# Mutations in a minibinder against a YbhB/YbcL family Raf kinase inhibitor-like protein

Target sequence: MNLKTRAFNDGGRIPSRYTCDGENISPPLSWDGVPEEAQSLALICDDPDAPSKVWTHWVIFNIPPTSGGLDENVPAMGRLPDGSVQGYNDSGTIGYRGPCPPSGVHRYFFRLYALDTMLDLEPGAGKEDVLEAMEGHVLAEARIVGLYRRE

Starting minibinder sequence: GNNAPYRALSAAQRAEVARNLYRRLRYDERMIRFYRGRDPGYYQSYQLYARNTRRKIADVKSV

Computed backbone of the complex, before any changes:
């Protein structure tokens, strides 16, 4: 299973469009090689370099396994038209919130999980709720890492 | 602005997006007040976040 974006290379800089220095919209994502057994996908974006804790920027789950990707600028809503569900980021809000590191260069990990089940979670589930619900259900995972320093 | 992602949504769906963005803005405003005089890096970060959120509110309402 592979995860990529046309916006940046793995280990490359996240364009300001997807950060607080620009439009702060979710980046476009694409994937392939999803196991045929997959019933749903989950994606988590977090920053381990945040001063106080690992900072969660995006939680989205129950993504259709056949979707092939997400277009940029996913709206801040709990249930999306394709059946995907968004959780809370660490700002306590629904959907994507882009990089805005207070200092230095931070790493932003986008991790995609292929699951053998749908997750029985409501909109606003946290990263920890999704990780707990996925336990024992992960068929495959993929990641891409973006770097960002505030301008 | 950028209201393209909202044009295909129903009025009820756009109202939900707006409510979530207002909730986000109130959180940003609390963080600005908290970090003022405590952490200039986070203070600036939440000022940028609040600006981003205000633009998104205007974009969803422009539909």
């Amino acid at each position: 299973m592979n995860l990529k974006t046309r916006a940046f290379n793995d280990g490359g800089r996240i364009p300001s469009r997807y950060t607080c220095d620009g439009e702060n919209i979710s980046p476009p994502l694409s994937w392939d090689g999803v196991p045929e057994e997959a019933q749903s996908l989950a994606l988590i974006c977090d920053d381990p370099d945040a001063p106080s804790k690992v900072w969660t920027h995006w939680v989205i789950f129950n993504i259709p396994p056949t979707s092939g990707g997400l277009d940029e600028n996913v709206p801040a809503m709990g249930r999306l038209p394709d059946g995907s569900v968004q959780g809370y980021n660490d700002s306590g809000t629904i959907g994507y919130r882009g990089p805005c590191p207070p200092s230095g260069v931070h790493r932003y990990f986008f991790r995609l999980y292929a699951l053998d089940t749908m997750l029985d979670l409501e909109p606003g589930a946290g990263k920890e709720d999704v990780l707990e619900a996925m336990e024992g259900h992960v068929l495959a995972e993929a990641r891409i890492v973006g770097l960002y320093r505030r301008e | 602005g950028n209201n393209a992602p909202y044009r295909a949504l129903s009025a009820a769906q756009r109202a939900e997006v707006a409510r979530n963005l207002y909730r986000r803005l109130r959180y940003d405003e609390r963080m600005i007040r908290f970090y003022r005089g405590r952490d200039p890096g986070y203070y600036q970060s939440y000022q940028l976040y609040a600006r981003n959120t205000r633009r998104k509110i205007a974009d969803v309402k422009s539909v």

All structures and binding effects described here were predicted by computation, and none was measured.

## Trial 1: Asn20Asp + Tyr49Arg

Asn20Asp + Tyr49Arg scored far below the starting design, and the variant could not be placed reliably on the target. In the binder's first helix, Asn20 had donated a hydrogen bond to the backbone of target Ala76, which aspartate cannot do. In the second helix, Tyr49 had rested against target Cys20, Arg97 and Cys100 and hydrogen-bonded to the Gly98 backbone. Losing either set of contacts could have been responsible.

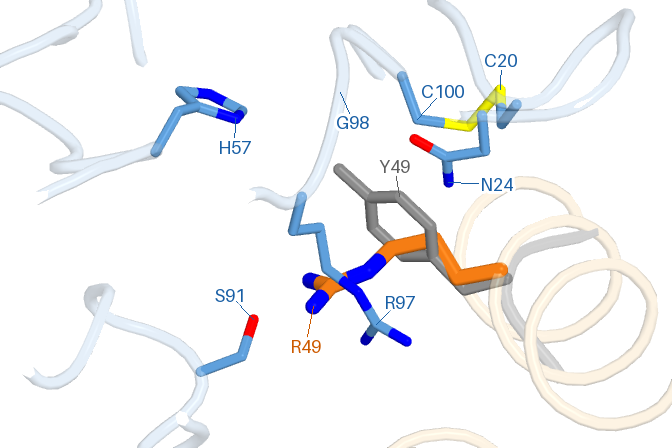
Tyr49Arg overlaid on the earlier pose near target Cys20, Arg97 and Cys100, with the old side chain gray, the new one orange and target residues blue. Only one of the repeated predictions is pictured each time, with dashes for its possible hydrogen bonds; a bond that most other predictions lack is treated as absent in the text.

## Trial 2: Gln13Tyr + Val17Met

Gln13Tyr + Val17Met was predicted to impair binding. Both original residues lay in the binder's first helix, against target Met77. Methionine generally suits nonpolar neighbors, but two larger side chains may have crowded it. The variant's position was too uncertain to confirm this.

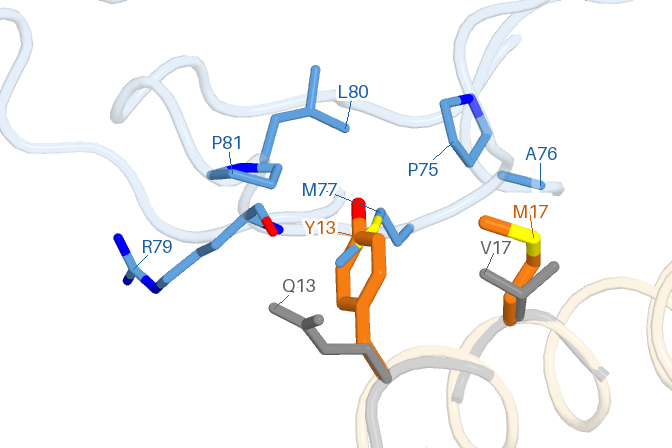
Gln13Tyr and Val17Met overlaid on the earlier pose near target Pro75, Ala76 and Met77.

## Trial 3: Glu16Met + Gly41Asp

A large loss of binding was predicted for Glu16Met + Gly41Asp, with no dependable binding geometry. Binder Glu16 had touched target Met77 and hydrogen-bonded to the Gly78 backbone, a polar role for which methionine is poorly equipped. Binder Gly41, in the second helix, had bonded to target Arg150 through its backbone. The starting design remained the working design.

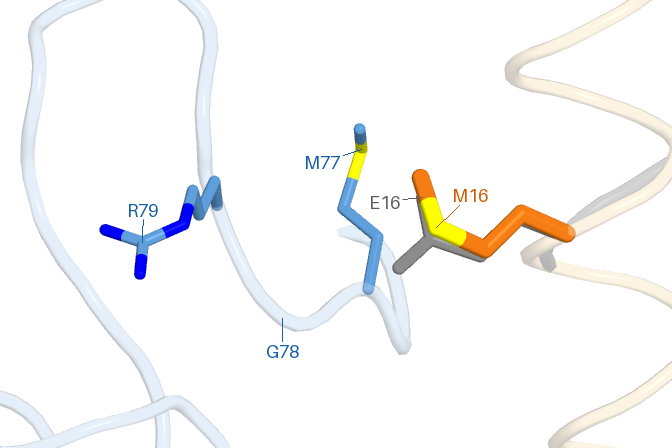
Glu16Met overlaid on the earlier pose beside target Met77 and Gly78.

## Trial 4: Val17Met + Ser45Asp

Val17Met + Ser45Asp scored far below the working design and left the binder's placement unresolved. Binder Ser45 had nestled against target Cys100, hydrogen-bonding to its backbone and to Arg150. Aspartate might attract the arginine, but it is larger and lacks serine's donor hydroxyl. Its effect could not be separated from that of Val17Met beside target Met77.

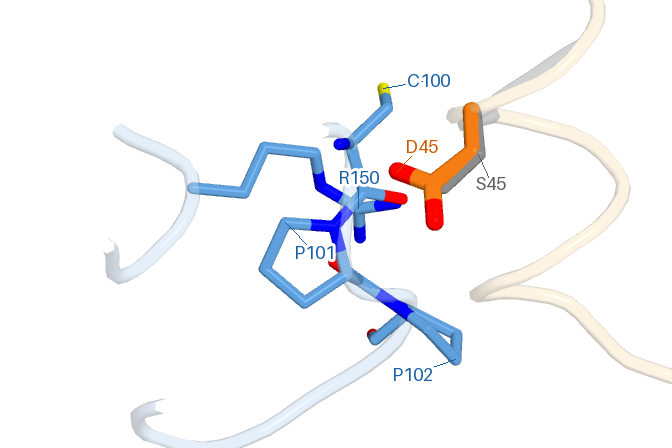
Ser45Asp overlaid on the earlier pose near target Cys100 and Arg150.

## Trial 5: Val17Ser + Arg23Met

Val17Ser + Arg23Met was predicted to impair binding severely, and no trustworthy complex emerged. Serine offered less nonpolar surface to target Met77 than the binder's valine had. Binder Arg23, also in the first helix, had only grazed target Tyr88 and Gly92, so its contacts explained little.

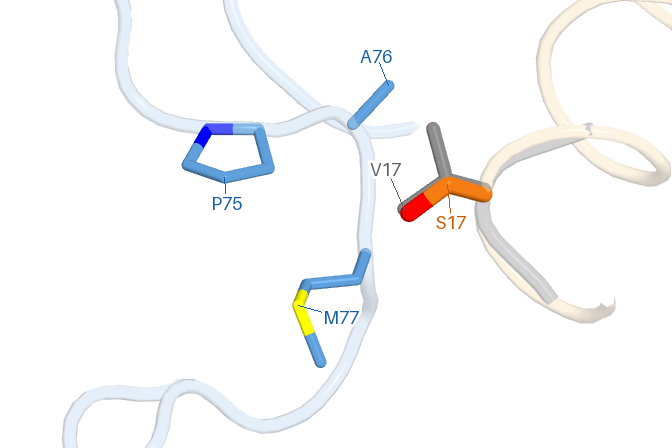
Val17Ser overlaid on the earlier pose near target Pro75, Ala76 and Met77.

## Trial 6: Asn2Ser + Gly41Asp

With Asn2Ser + Gly41Asp, the design scored far lower and its orientation became uncertain. Asn2, in the binder's N-terminal loop, had merely brushed target Arg17, Glu23 and Asn73. Suspicion therefore fell more on binder position 41, where a side chain might obstruct the backbone's approach to target Arg150.

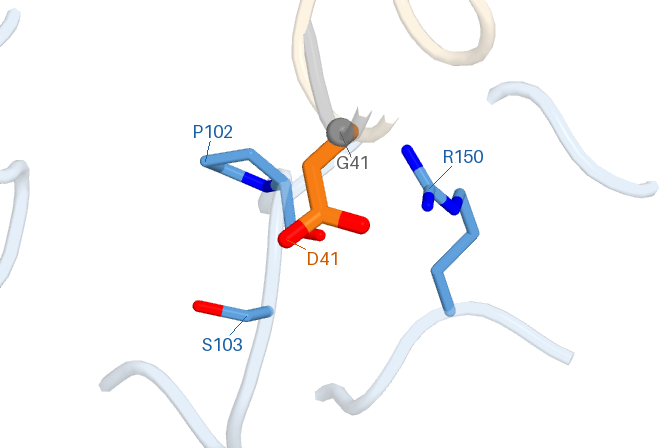
Gly41Asp overlaid on the earlier pose near target Pro102, Ser103 and Arg150.

## Trial 7: Gly41Leu + Tyr49Asp

Gly41Leu + Tyr49Asp fell far below the working design, without a credible docked structure. Leucine added bulk where the binder's backbone had met target Arg150. Aspartate removed the ring that had covered target Cys20, Arg97 and Cys100. Either change might have unseated the second helix.

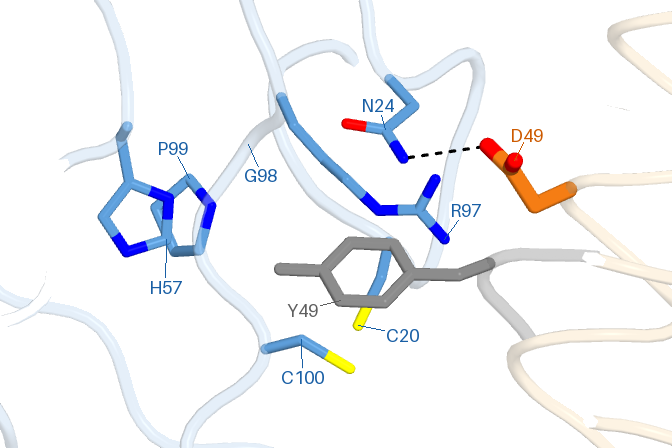
Tyr49Asp with target Cys20, Asn24, Arg97 and Cys100.

## Trial 8: Asn20Gln + Lys56Thr

Asn20Gln + Lys56Thr was predicted to impair binding, and the binder adopted a different pose. Its Asn20 had bonded to the backbone of target Ala76 and touched Ile94, while its Lys56, in the second helix, had contacted target Asn24 and bonded to that residue's backbone. Neither replacement kept a consistent contact. Glutamine retains the amide, but its extra length may have misplaced it.

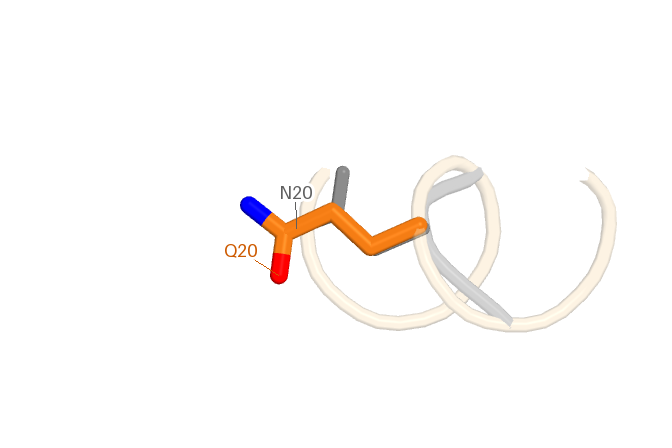
Asn20Gln with the old binder overlaid on the new pose, where no target residue is near enough to be drawn.

## Trial 9: Arg24Leu + Tyr49Phe

Predicted binding was greatly impaired by Arg24Leu + Tyr49Phe, and the complex was poorly defined. From the first helix, binder Arg24 had hydrogen-bonded to target Thr93 and the backbones of Ile94 and Tyr96, which leucine's side chain cannot do. Phenylalanine preserved the ring at binder position 49 but lacked the hydroxyl for bonding to target Gly98.

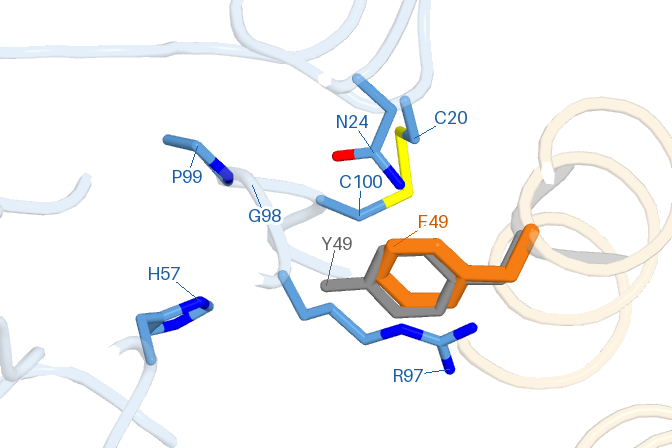
Tyr49Phe with target Cys20, Arg97, Gly98 and Cys100.

## Trial 10: Tyr27Ile + Gln44Gly

Tyr27Ile + Gln44Gly scored far below the working design and could not be positioned with confidence. Tyr27, in the binder's first helix, had leaned on target Ser91. Gln44, in the second, had lain against target Arg150 and hydrogen-bonded to it. Glycine removed that side chain entirely and may also have loosened the helix.

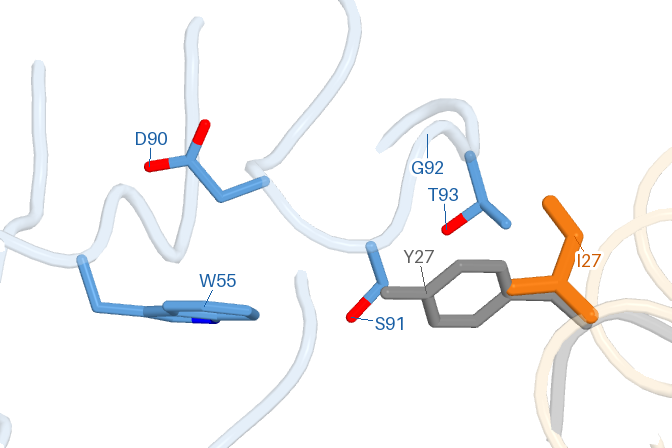
Tyr27Ile overlaid on the earlier pose near target Asp90, Ser91 and Gly92.

## Trial 11: Arg23His + Gly41Asp

Arg23His + Gly41Asp was predicted to impair binding strongly, again without a reliable placement. Binder Arg23 had made only marginal contact with target Tyr88 and Gly92. Gly41Asp had now fared badly with three different partners, suggesting that a charge complementary to target Arg150 could not replace glycine's close fit, although the mutation was never tested alone.

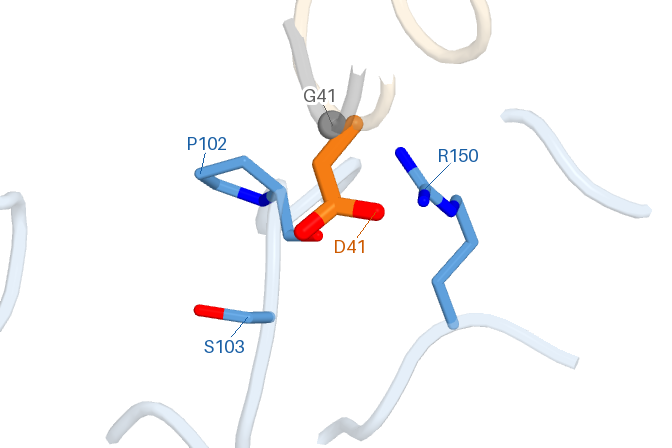
Gly41Asp overlaid on the earlier pose beside target Pro102 and Arg150.

## Trial 12: Val17Leu + Leu21Met

The pair Val17Leu + Leu21Met scored far lower than the working design and yielded no convincing complex. Binder Val17 had contacted target Met77, and Leu21, a helical turn away, had just reached target Ala76. Both mutations preserved nonpolar character, so shape may have mattered, but the contacts did not explain so large a drop.

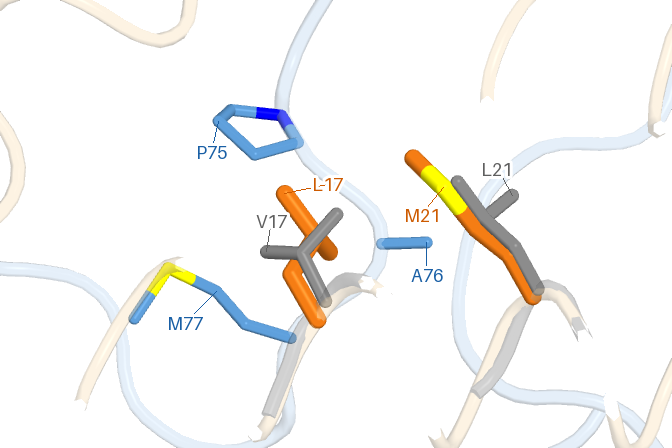
Val17Leu and Leu21Met overlaid on the earlier pose near target Ala76 and Met77.

## Trial 13: Gln44Arg + Lys56Ala

Gln44Arg + Lys56Ala was predicted to improve binding and became the working design. Binder Arg44 still lay against target Arg150 but lost the glutamine's hydrogen bond, and Ala56 gave up the lysine's contacts with target Asn24. These losses did not explain the gain. Arginines can stack despite their like charges and alanine favors helices, but neither mutation could be credited individually.

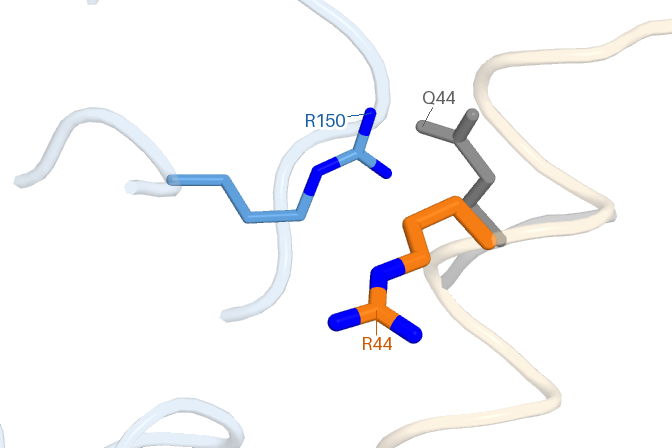
Gln44Arg beside target Arg150.

## Trial 14: Leu9Ile + Tyr49Asp

Leu9Ile + Tyr49Asp scored far below the new working design. In the binder's N-terminal loop, Ile9 kept leucine's contact with target Met77 but not with Pro75. Binder Asp49 formed a salt bridge with target Arg97 and a hydrogen bond to Asn24, replacing the tyrosine's contacts with Cys20, Gly98 and Cys100.

The pose shifted. Binder Tyr27 and Tyr42 gained contacts with target Arg97 and Cys100, respectively, while binder Pro5, Glu16 and Arg23 lost contacts with target Asn73, Met77 and Tyr88. The new polar bonds apparently could not compensate for the lost packing.

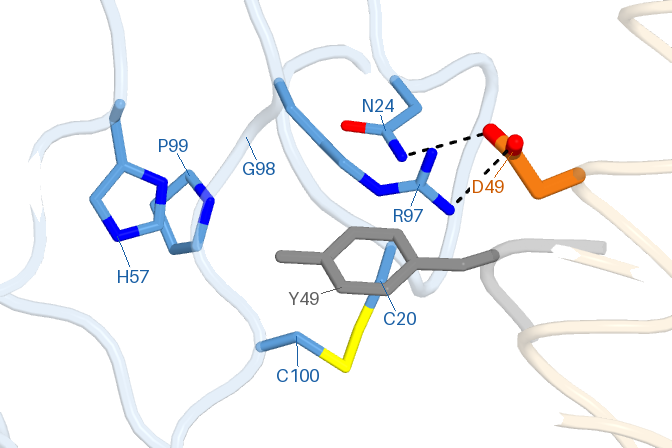
Tyr49Asp among target Cys20, Asn24, Arg97 and Cys100.

## Trial 15: Glu16Tyr + Ser45Ala

For Glu16Tyr + Ser45Ala, the prediction was sharply impaired binding and an ill-defined complex. Tyrosine put a bulky ring where binder Glu16 had bonded to the backbone of target Gly78. Alanine removed the hydroxyl that had linked binder Ser45 to target Cys100 and Arg150. Each helix may thus have lost a polar anchor.

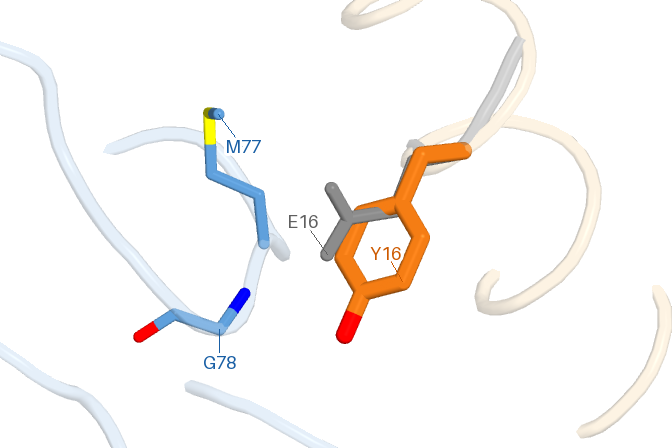
Glu16Tyr overlaid on the earlier pose beside target Met77 and Gly78.

## Trial 16: Arg24Lys + Asn52Gln

Although chemically conservative, Arg24Lys + Asn52Gln scored far below the working design, with no secure placement. Lysine kept the charge of binder Arg24 but not the branched group that had bridged target Thr93, Ile94 and Tyr96. In the binder's second helix, Asn52 had hydrogen-bonded to target Asn24 and the backbones of Cys20 and Gly22. Such networks probably depend on exact reach and geometry.

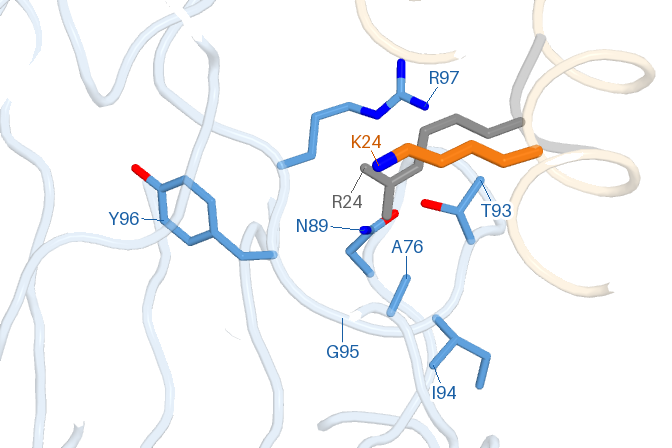
Arg24Lys with target Thr93, Ile94, Tyr96 and Arg97.

## Trial 17: Leu21Met + Asp28Ser

Leu21Met + Asp28Ser was predicted to impair binding greatly, leaving the binding mode in doubt. Asp28, in the binder's first helix, had formed a salt bridge with target Arg97, perhaps offsetting the nearby positive charge of binder Arg24. Neutral serine could do neither. Leu21Met, at the fringe near target Ala76, may also have contributed, having appeared in another low-scoring pair.

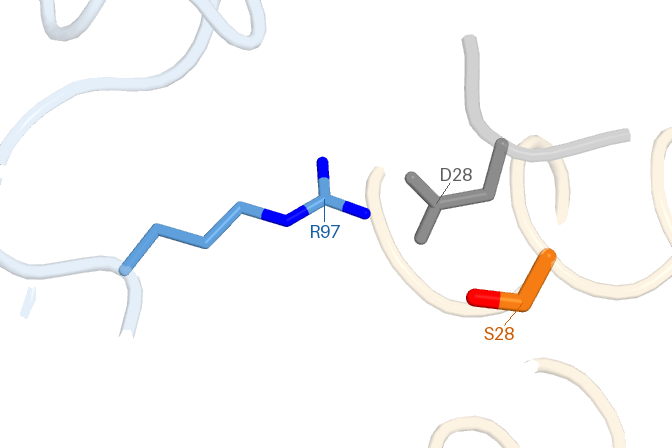
Asp28Ser beside target Arg97.

## Trial 18: Ala8Gly + Thr53Ser

Ala8Gly + Thr53Ser scored far above the working design and replaced it. Position 8, in the binder's N-terminal loop, had no persistent target contact before or after. In the second helix, Ser53 kept the threonine's hydrogen bond to target Arg97. The contacts thus left the gain unexplained; a more flexible loop or a less crowded hydroxyl were both possible causes.

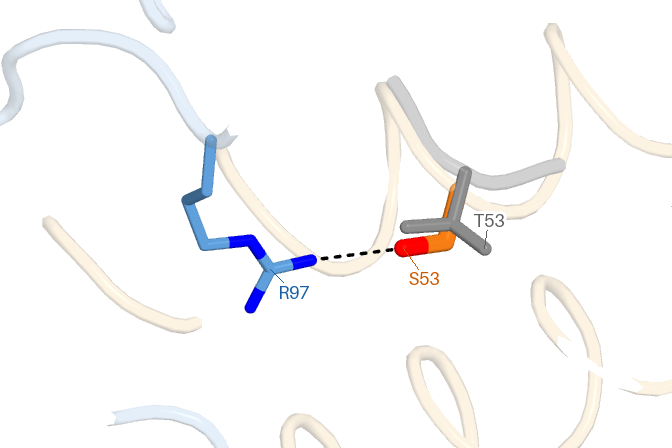
Thr53Ser beside target Arg97.

## Trial 19: Pro5Leu + Tyr27Asn

Pro5Leu + Tyr27Asn scored about level with the working design and was not carried forward. In the binder's loop, Leu5 touched target Asn73 as proline had, while binder Asn27 exchanged packing against target Ser91 for a hydrogen bond to its backbone. Binder Asn2 and Arg23 gained hydrogen bonds to target Asn73 and the Gly92 backbone, respectively, but binder Leu9 lost contact with target Pro75. These changes may have roughly cancelled.

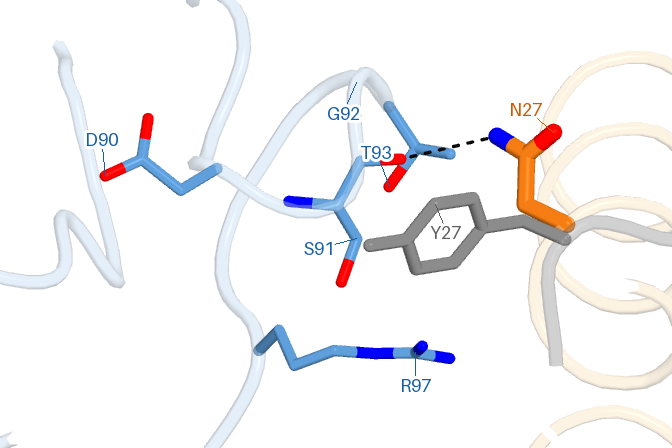
Tyr27Asn near target Ser91, Gly92 and Arg97.

## The final design

The best design carried Ala8Gly + Gln44Arg + Lys56Ala + Thr53Ser. It scored far above the starting design, and its interface was predicted with confidence.

Final sequence: GNNAPYRGLSAAQRAEVARNLYRRLRYDERMIRFYRGRDPGYYRSYQLYARNSRRAIADVKSV

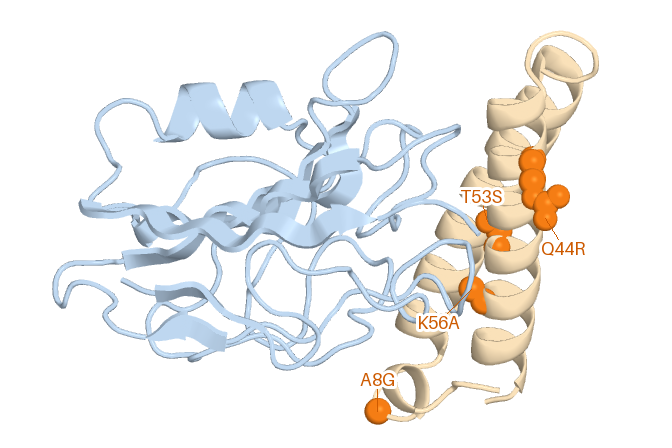
The whole final complex, with the target pale blue, the binder pale orange and the side chains that differ from the start as orange spheres.

## What the predictions favored

Because every trial paired two mutations, preferences at single positions remained inferences. The predictions favored two helices gripping the target's loops, largely through hydrogen bonds to their backbones.

On the binder's first helix, they favored arginine at 24 for the target's Thr93–Tyr96 stretch and aspartate at 28 for target Arg97. Around target Met77, the preferred binder residues were a compact, nonpolar Val17 flanked by Leu9 and Gln13, with Glu16 and Asn20 bonding to the adjacent target backbone.

On the second helix, they favored glycine at 41 and a small hydroxyl at 45 near target Cys100 and Arg150, tyrosine at 49 across target Cys20, Arg97 and Cys100, and a short amide at 52 beside target Asn24. Arginine at 44 and serine at 53 suited target Arg150 and Arg97, respectively. Binder Tyr42 and Leu48 also supplied packing but were never varied.

The changes to avoid were side chains at binder position 41, aspartate at 45 or 49 despite the nearby target arginines, and replacement of the closely fitted residues at 17, 20, 24 and 52, even by similar ones. The predictions left more freedom at binder positions 5, 8, 27 and 56, provided the central packing and hydrogen bonds stayed intact.